A nanobody against a phosphopantetheine-binding protein

The target, a phosphopantetheine-binding protein from Streptomyces gilvifuscus or possibly one domain of it, had this sequence: VFDSADAATQPGTEAEQLIADIWSEVLDLPGLDIHTNFFALGGHSLLATRIVSRLRAALNTDIPLALIFDNPTIHTMAIALEELLLETVAEPTAADGASIERTPS

The starting binder, a nanobody, had this sequence: QVQLQESGGGLVQAGGSLRLSCAASGNISNIIAAGWYRQAPGKEREFVAGIIVFGRIRYADSVKGRFTISRDNAKNTVYLQMNSLKPEDTAVYYCAVTTRLTRGRGRSADYWGQGTQVTVSS

A model of the two together, with the target as the first chain:
Amino acid sequence: VFDSADAATQPGTEAEQLIADIWSEVLDLPGLDIHTNFFALGGHSLLATRIVSRLRAALNTDIPLALIFDNPTIHTMAIALEELLLETVAEPTAADGASIERTPS
Amino acid sequence: QVQLQESGGGLVQAGGSLRLSCAASGNISNIIAAGWYRQAPGKEREFVAGIIVFGRIRYADSVKGRFTISRDNAKNTVYLQMNSLKPEDTAVYYCAVTTRLTRGRGRSADYWGQGTQVTVSS
Repeated sequence: VFDSADAATQPGTEAEQLIADIWSEVLDLPGLDIHTNFFALGGHSLLATRIVSRLRAALNTDIPLALIFDNPTIHTMAIALEELLLETVAEPTAADGASIERTPS
Repeated sequence: QVQLQESGGGLVQAGGSLRLSCAASGNISNIIAAGWYRQAPGKEREFVAGIIVFGRIRYADSVKGRFTISRDNAKNTVYLQMNSLKPEDTAVYYCAVTTRLTRGRGRSADYWGQGTQVTVSS
């Protein structure tokens, strides 16, 4: 039996599930379709800021606010998030070599 | 605190195969990404392959189609299957993981293994 419908596509990846959970909490809407536009759900800049803030906390990563504005569905936001994490894996870092950190003043 | 132990390196003829393993122990629930890197004598360490917590994978161009990264979450182990090996693949191979980043996105790997030597003879 084919169990998905175009109008009610549920999260199919772990990134989609994380993002869907955050959107549901912030928007107070259960059962979100991963293809529905954030702004069509009543989203606006304050709610976008809350979503990104929760995502930053969940991943300990400085997720840009532009992520949701440029990628305004759960599906597209998940893809963009995955690409962001993949870029950070590809950069060499300094567990036994040089660090790229700056000391704050 | 995460401890990483690489294994599976050795000497192999060109065209051969090796499988590297990276077993993780300690406080491993916070790992969000893992990768393989290599360093040949006199060269900078370079990225080989990586896998994120969500399962997406990236390879360096020089190894695409020949190497496959995978993981076994039940064993807390990341693998690198290396096929069609070339003398140019000779290097020390390091496993590294990223836990939650405390300084934002400028860092990717927090913990490194000690490395395993791979030598490919012609």

Residues are numbered sequentially along each chain, without antibody numbering. All structures and effects on binding described here came from computer prediction, and none from a laboratory test.

The site was largely helical. Phe54, in the binder's CDR2 loop, lay among the target's Glu14, Ala15, Leu18, Leu59, Leu81, Glu82 and Leu85. Beside it, the binder's Ile52 rested against target Glu82, Leu85 and Leu86, while its Arg56 formed salt bridges with Glu82 and Glu83, and its Arg58 with Glu83. The framework residues Tyr37 and Phe47 met the target around Val89, Ala90 and Pro92, and CDR3 reached the target's Asn60 loop and C-terminal tail. Each design was made from, and compared with, the best so far, called the incumbent.

Design 1. The mutation was serine 108 to asparagine, and the variant was predicted to bind about as well as the incumbent. In CDR3, Ser108 had touched the target's Thr88 and hydrogen-bonded to the backbone of Glu91, whereas asparagine only grazed Asn60, Thr61 and Thr88. Elsewhere, binder Asn30 gained a hydrogen bond to target Asn60 and binder Trp112 left target Thr93. Gains and losses may have cancelled, and serine stayed.

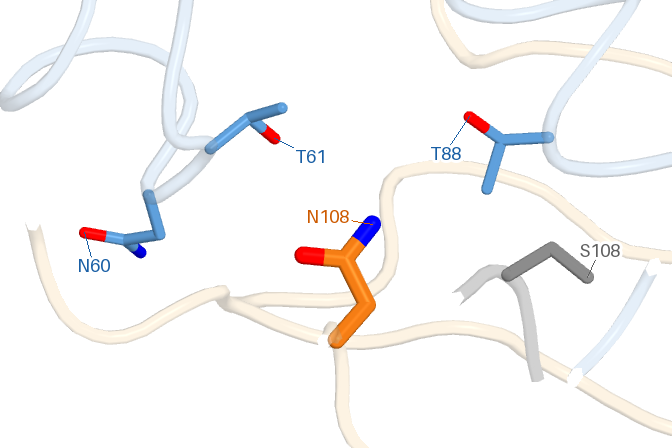
Serine 108 to asparagine near target Asn60, Thr61 and Thr88, with the old binder laid onto the new pose, the old side chain gray, the new one orange and target residues blue. Only one of the repeated predictions is pictured each time, with dashes for its possible hydrogen bonds; only those that persist from model to model count as bonds in the text.

Design 2. For aspartate 110 to phenylalanine, the predicted verdict was better. This CDR3 aspartate had made no lasting contact, but phenylalanine settled against the target's Pro92. The binder repositioned, and its Trp112 moved from target Thr93 to Pro92 as well. Aromatic rings stack well on proline, and removing a negative charge near an acidic target may also have helped. This design became the incumbent.

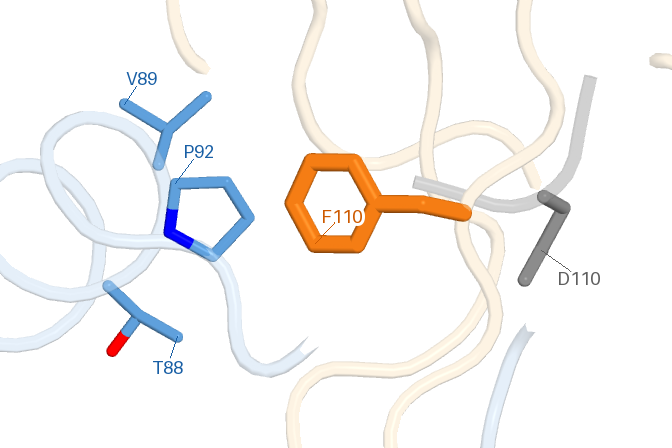
Aspartate 110 to phenylalanine, with target Thr88, Val89 and Pro92.

Design 3. Introducing isoleucine 57 to threonine, arginine 100 to asparagine and arginine 107 to tyrosine raised the predicted affinity. Position 57, in CDR2, brushed target Leu86 before and after, and position 100, in CDR3, stayed against target Asn60. The clearest change was at 107, where arginine had skimmed target Asp96 and tyrosine lay on Pro92 and Thr93. The binder's placement also changed, and no single mutation could be credited. All three were carried forward in the new incumbent.

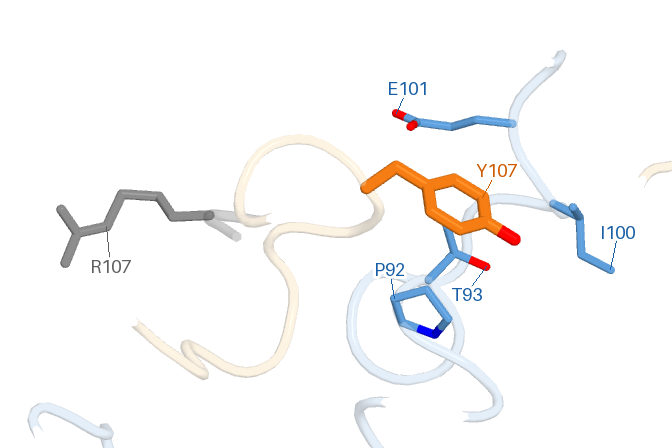
Arginine 107 to tyrosine, with the old binder laid onto the new pose, near target Pro92, Thr93, Ile100 and Glu101.

Design 4. With arginine 103 to glutamine, the binder appeared in the model to bind just as tightly. The CDR3 arginine had leaned on the target's Leu84, while glutamine found no regular partner. Binder Leu101 gained a backbone hydrogen bond with target Asn60, and binder Tyr107 left Pro92. The Leu84 contact seemed dispensable, but the mutation was not kept.

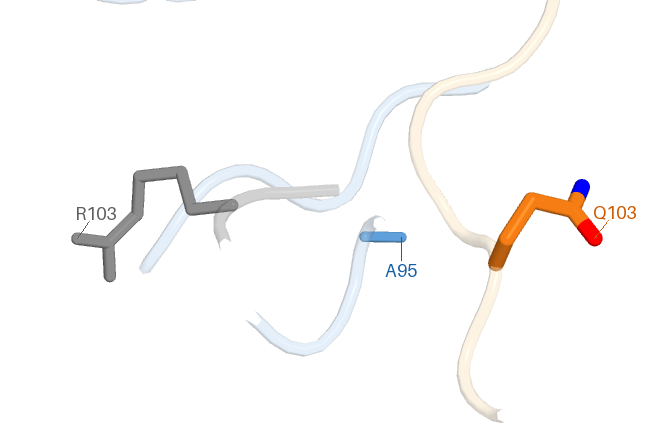
Arginine 103 to glutamine, with the old binder laid onto the new pose, near target Ala95.

Design 5. Under phenylalanine 54 to methionine, asparagine 100 to glutamine and phenylalanine 110 to leucine, the modelled interface became far weaker. Methionine kept the target's Ala15, Leu59, Leu81 and Leu85 but no longer reached Glu14 or Leu18. Glutamine still met Asn60. Leucine made only glancing contacts where Phe110 had covered target Val89 and Pro92. As the binder moved, its Thr98 gained hydrogen bonds to target Thr88, but its Thr99 lost a backbone bond to Asn60 and its Tyr107 left Pro92 and Thr93. Losing the broad aromatic rings was a plausible cause, though the blame could not be divided. The incumbent stood.

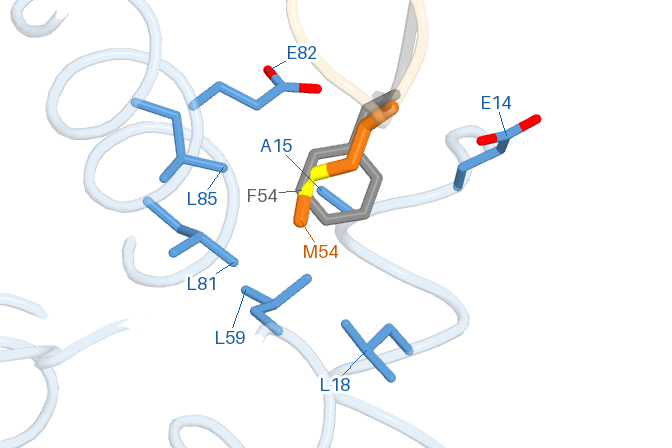
Phenylalanine 54 to methionine among target Glu14, Ala15, Leu18, Leu59, Leu81, Glu82 and Leu85.

Design 6. Tyrosine 107 to tryptophan was examined next, and the computed result was parity with the incumbent. Tryptophan kept the contact with the target's Pro92 and traded Thr93 for the target's Ile100. The larger ring seemed to exchange one patch of tail for another without net benefit, and tyrosine remained.

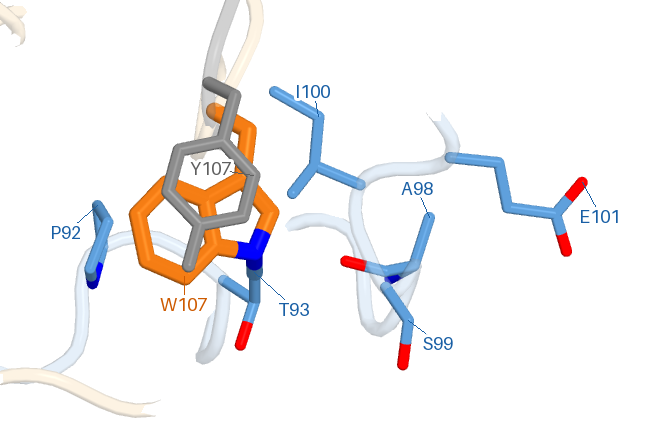
Tyrosine 107 to tryptophan, with target residues including Pro92, Thr93 and Ile100.

Design 7. The variant carrying glycine 50 to leucine, phenylalanine 54 to leucine and glycine 104 to isoleucine was predicted to bind far more weakly than the incumbent. Leu50, in CDR2, pressed against target Val89, which glycine had scarcely reached. Leu54, like methionine before it, missed target Glu14 and Leu18. Ile104 lost the glycine's faint contacts with target Ala95 and Asp96. The binder sat differently, separating its Ile52 from Glu82, its Leu101 from Asp62 and its Tyr107 from Pro92. Crowding at 50 and underfilling at 54 were both reasonable suspects, and none of the mutations was kept.

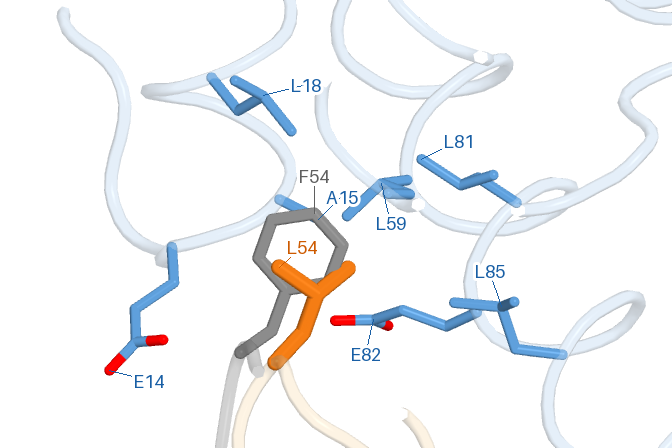
Phenylalanine 54 to leucine among target Glu14, Ala15, Leu18, Leu59, Leu81, Glu82 and Leu85.

Design 8. For isoleucine 32 to tryptophan, isoleucine 52 to phenylalanine and threonine 102 to glutamine, the predicted verdict was far worse. No reliable arrangement of the complex emerged, so the new contacts were unknown. Previously, Ile32 in CDR1 had touched the target's Leu59 and Leu85, Ile52 had rested on Glu82, Leu85 and Leu86, and Thr102 had just reached Asp62. Bulky rings may not have fitted where the isoleucines already met the helical surface, but that remained an inference. The incumbent was retained.

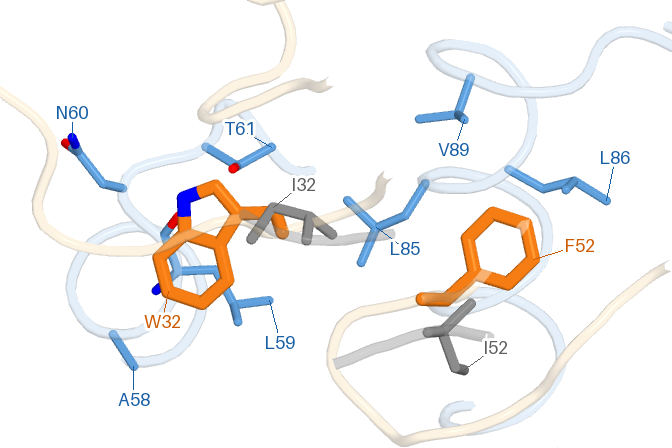
Isoleucine 32 to tryptophan and isoleucine 52 to phenylalanine, with target residues including Leu59, Leu85, Leu86 and Val89.

Design 9. Introducing glycine 35 to asparagine sharply lowered the predicted affinity. This CDR1 glycine had lightly touched the target's Val89, and asparagine both pressed on that residue and hydrogen-bonded to its backbone. However, the binder was displaced: its Arg58 lost the salt bridge with target Glu83 while gaining contact with Ala90, and its Tyr107 left Pro92 and Thr93. The new hydrogen bond apparently cost more than it gave, probably because Val89 needed the room that glycine left. Glycine stayed.

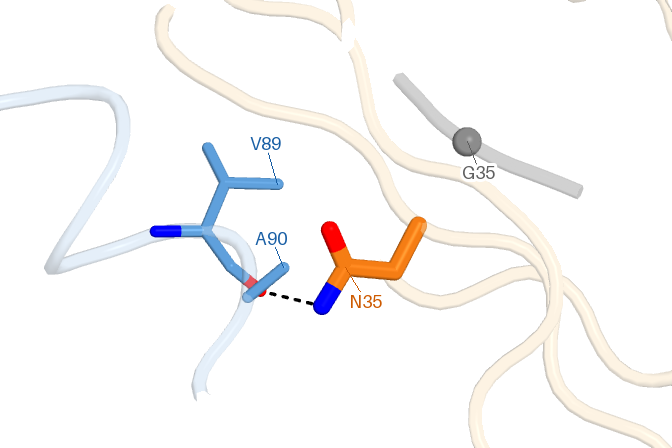
Glycine 35 to asparagine, with target Val89 and Ala90.

Design 10. With isoleucine 52 to lysine, leucine 101 to valine and threonine 102 to lysine, the binder appeared in the model to bind far less tightly. Again there was no trustworthy complex to inspect. Lysine at 52 might have paired with target Glu82, but it would also have put a charge against Leu85 and Leu86. Leu101 had touched target Thr61, Leu85 and Thr88 and shared a backbone hydrogen bond with Asp62, which Thr102 had only brushed. The mutations could not be judged separately, and all were discarded.

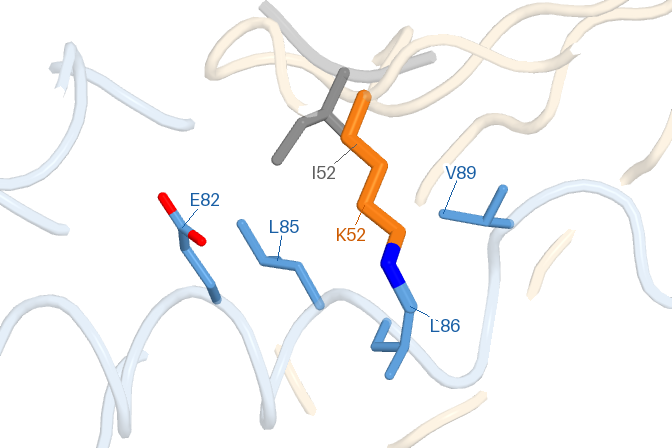
Isoleucine 52 to lysine, with target Glu82, Leu85, Leu86 and Val89.

Design 11. Under glycine 104 to serine, the modelled interface became neither stronger nor weaker. A slight touch on target Ala95 and Asp96 gave way to a backbone hydrogen bond with Asp96, and binder Arg103 reached target Thr88. Meanwhile, binder Leu101 lost target Thr61 and its bond with Asp62. CDR3 seemed to have exchanged comparable contacts, and the incumbent was unchanged.

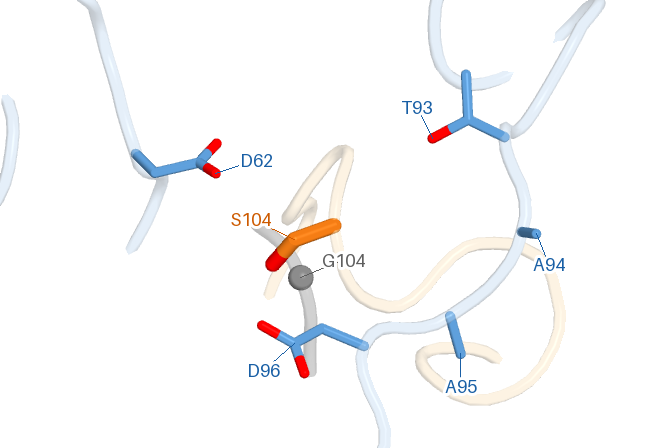
Glycine 104 to serine, with target Asp62, Thr93, Ala94, Ala95 and Asp96.

Design 12. For serine 108 to arginine, the computed result was parity with the incumbent. Ser108 by then had no persistent contact. Arginine reached the target's Thr88, but binder Tyr107 lost Thr93. Like asparagine earlier, arginine suggested a tolerant position with little to offer, and it was not adopted.

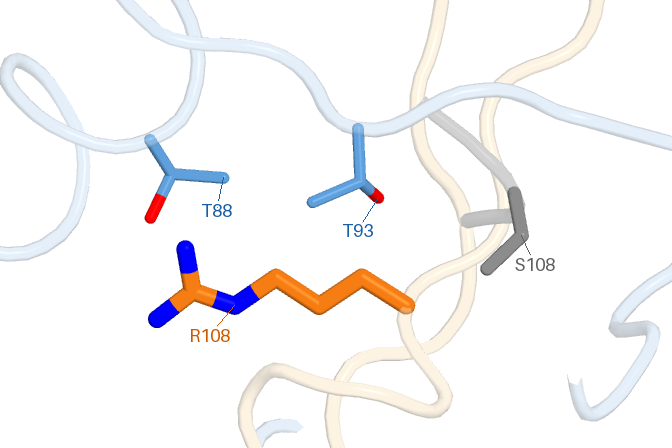
Serine 108 to arginine, with the old binder laid onto the new pose, near target Thr88 and Thr93.

Design 13. The threonine 99 to valine variant was predicted to bind more tightly than the incumbent. Both residues hydrogen-bonded to target Asn60 through their backbone, so direct contacts did not explain the gain. The binder resettled, its Asn100 gaining a hydrogen bond to the backbone of target Ala58 and its Leu101 losing Thr61, Asp62 and Thr88. Valine has threonine's shape with a methyl in place of the hydroxyl, and it may have favored a different CDR3 conformation. This design became the incumbent.

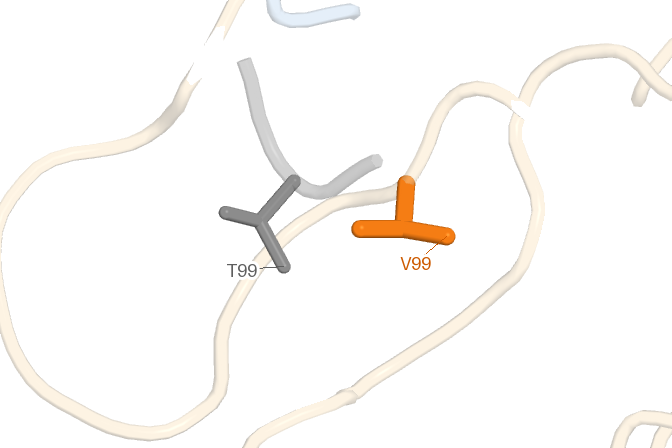
Threonine 99 to valine, with no target residue close enough to be drawn.

Design 14. For tyrosine 107 to phenylalanine, the predicted verdict was no difference. In the new incumbent, Tyr107 only skimmed the target's Asn60, and phenylalanine did the same, while binder Phe54 picked up target Glu82. The hydroxyl seemed unimportant, and tyrosine stayed.

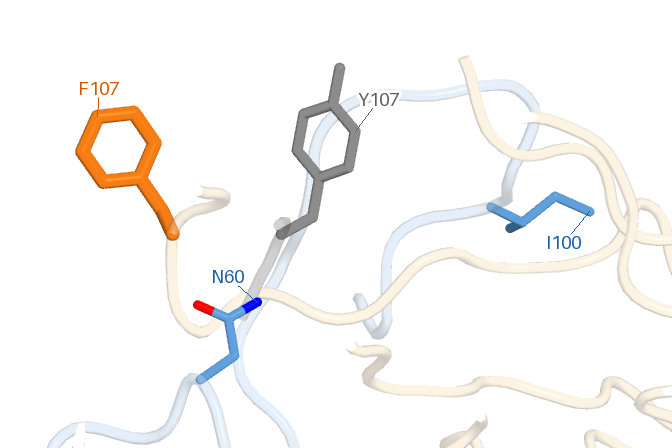
Tyrosine 107 to phenylalanine, with target Asn60 and Ile100.

Design 15. Introducing glycine 50 to valine greatly lowered the predicted affinity. Where glycine had grazed target Val89, valine bore on both Leu86 and Val89. The binder moved, bringing its Ile32 onto Leu85 and its Thr98 into a hydrogen bond with Thr88. But its Tyr37 lost Pro92, its Phe47 lost Val89, and its Val99 lost the backbone bond to Asn60. This lone mutation supported the earlier suspicion that bulk at 50 pushed the partners out of register. Glycine was retained.

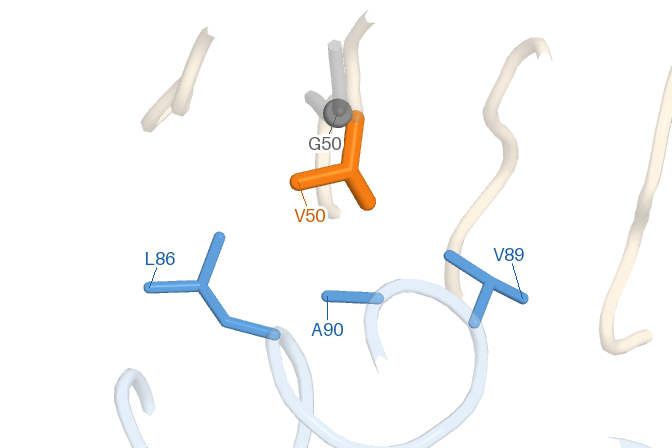
Glycine 50 to valine, with target Leu86, Val89 and Ala90.

Design 16. With alanine 109 to glutamine, the binder appeared in the model to bind just as tightly. Neither residue at this CDR3 position engaged the target consistently, which probably explained the indifference, and alanine stayed.

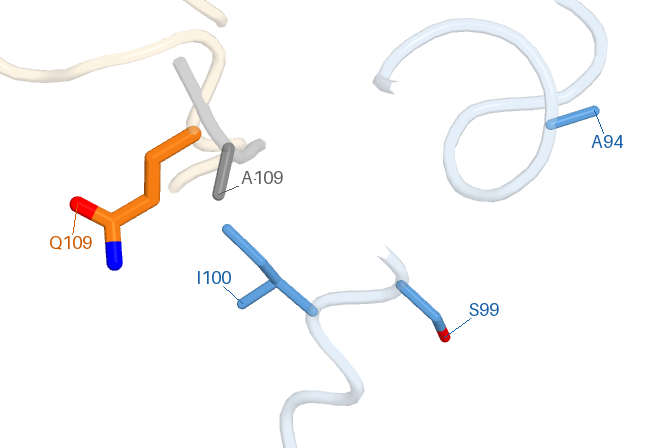
Alanine 109 to glutamine, with target Ala94, Ser99 and Ile100.

The best design overall was design 13, which had a confidently modelled interface and was predicted to bind far better than the start. It carried isoleucine 57 to threonine, threonine 99 to valine, arginine 100 to asparagine, arginine 107 to tyrosine and aspartate 110 to phenylalanine.

Its sequence was: QVQLQESGGGLVQAGGSLRLSCAASGNISNIIAAGWYRQAPGKEREFVAGIIVFGRTRYADSVKGRFTISRDNAKNTVYLQMNSLKPEDTAVYYCAVTVNLTRGRGYSAFYWGQGTQVTVSS

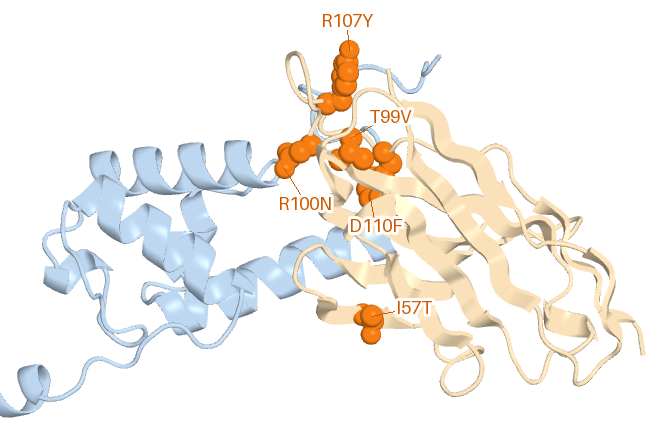
The whole final complex, with the target pale blue, the binder pale orange and the side chains that differ from the start as orange spheres.

Against this target, the predictions favored a hydrophobic core on the helices: binder Phe54 reaching target Leu18 among Ala15, Leu59, Leu81 and Leu85, flanked by Ile32 and Ile52. Every design that replaced Phe54 or Ile52 fared much worse, although each also carried other mutations. The binder's Arg56 and Arg58, never varied, supplied positive charge for target Glu82 and Glu83. Around target Val89 and Pro92, the predictions favored aromatic surface, with Phe110 joining the binder's Tyr37, Phe47 and Trp112. In CDR3 they preferred valine at 99, which along with Asn100 hydrogen-bonded to the target's Ala58 to Asn60 stretch, while the single mutations at 103, 104, 107, 108 and 109 changed little. The clearest thing to avoid was a side chain in place of binder Gly35 or Gly50, beside target Val89, where each one tried added local contact but disturbed the wider modelled fit.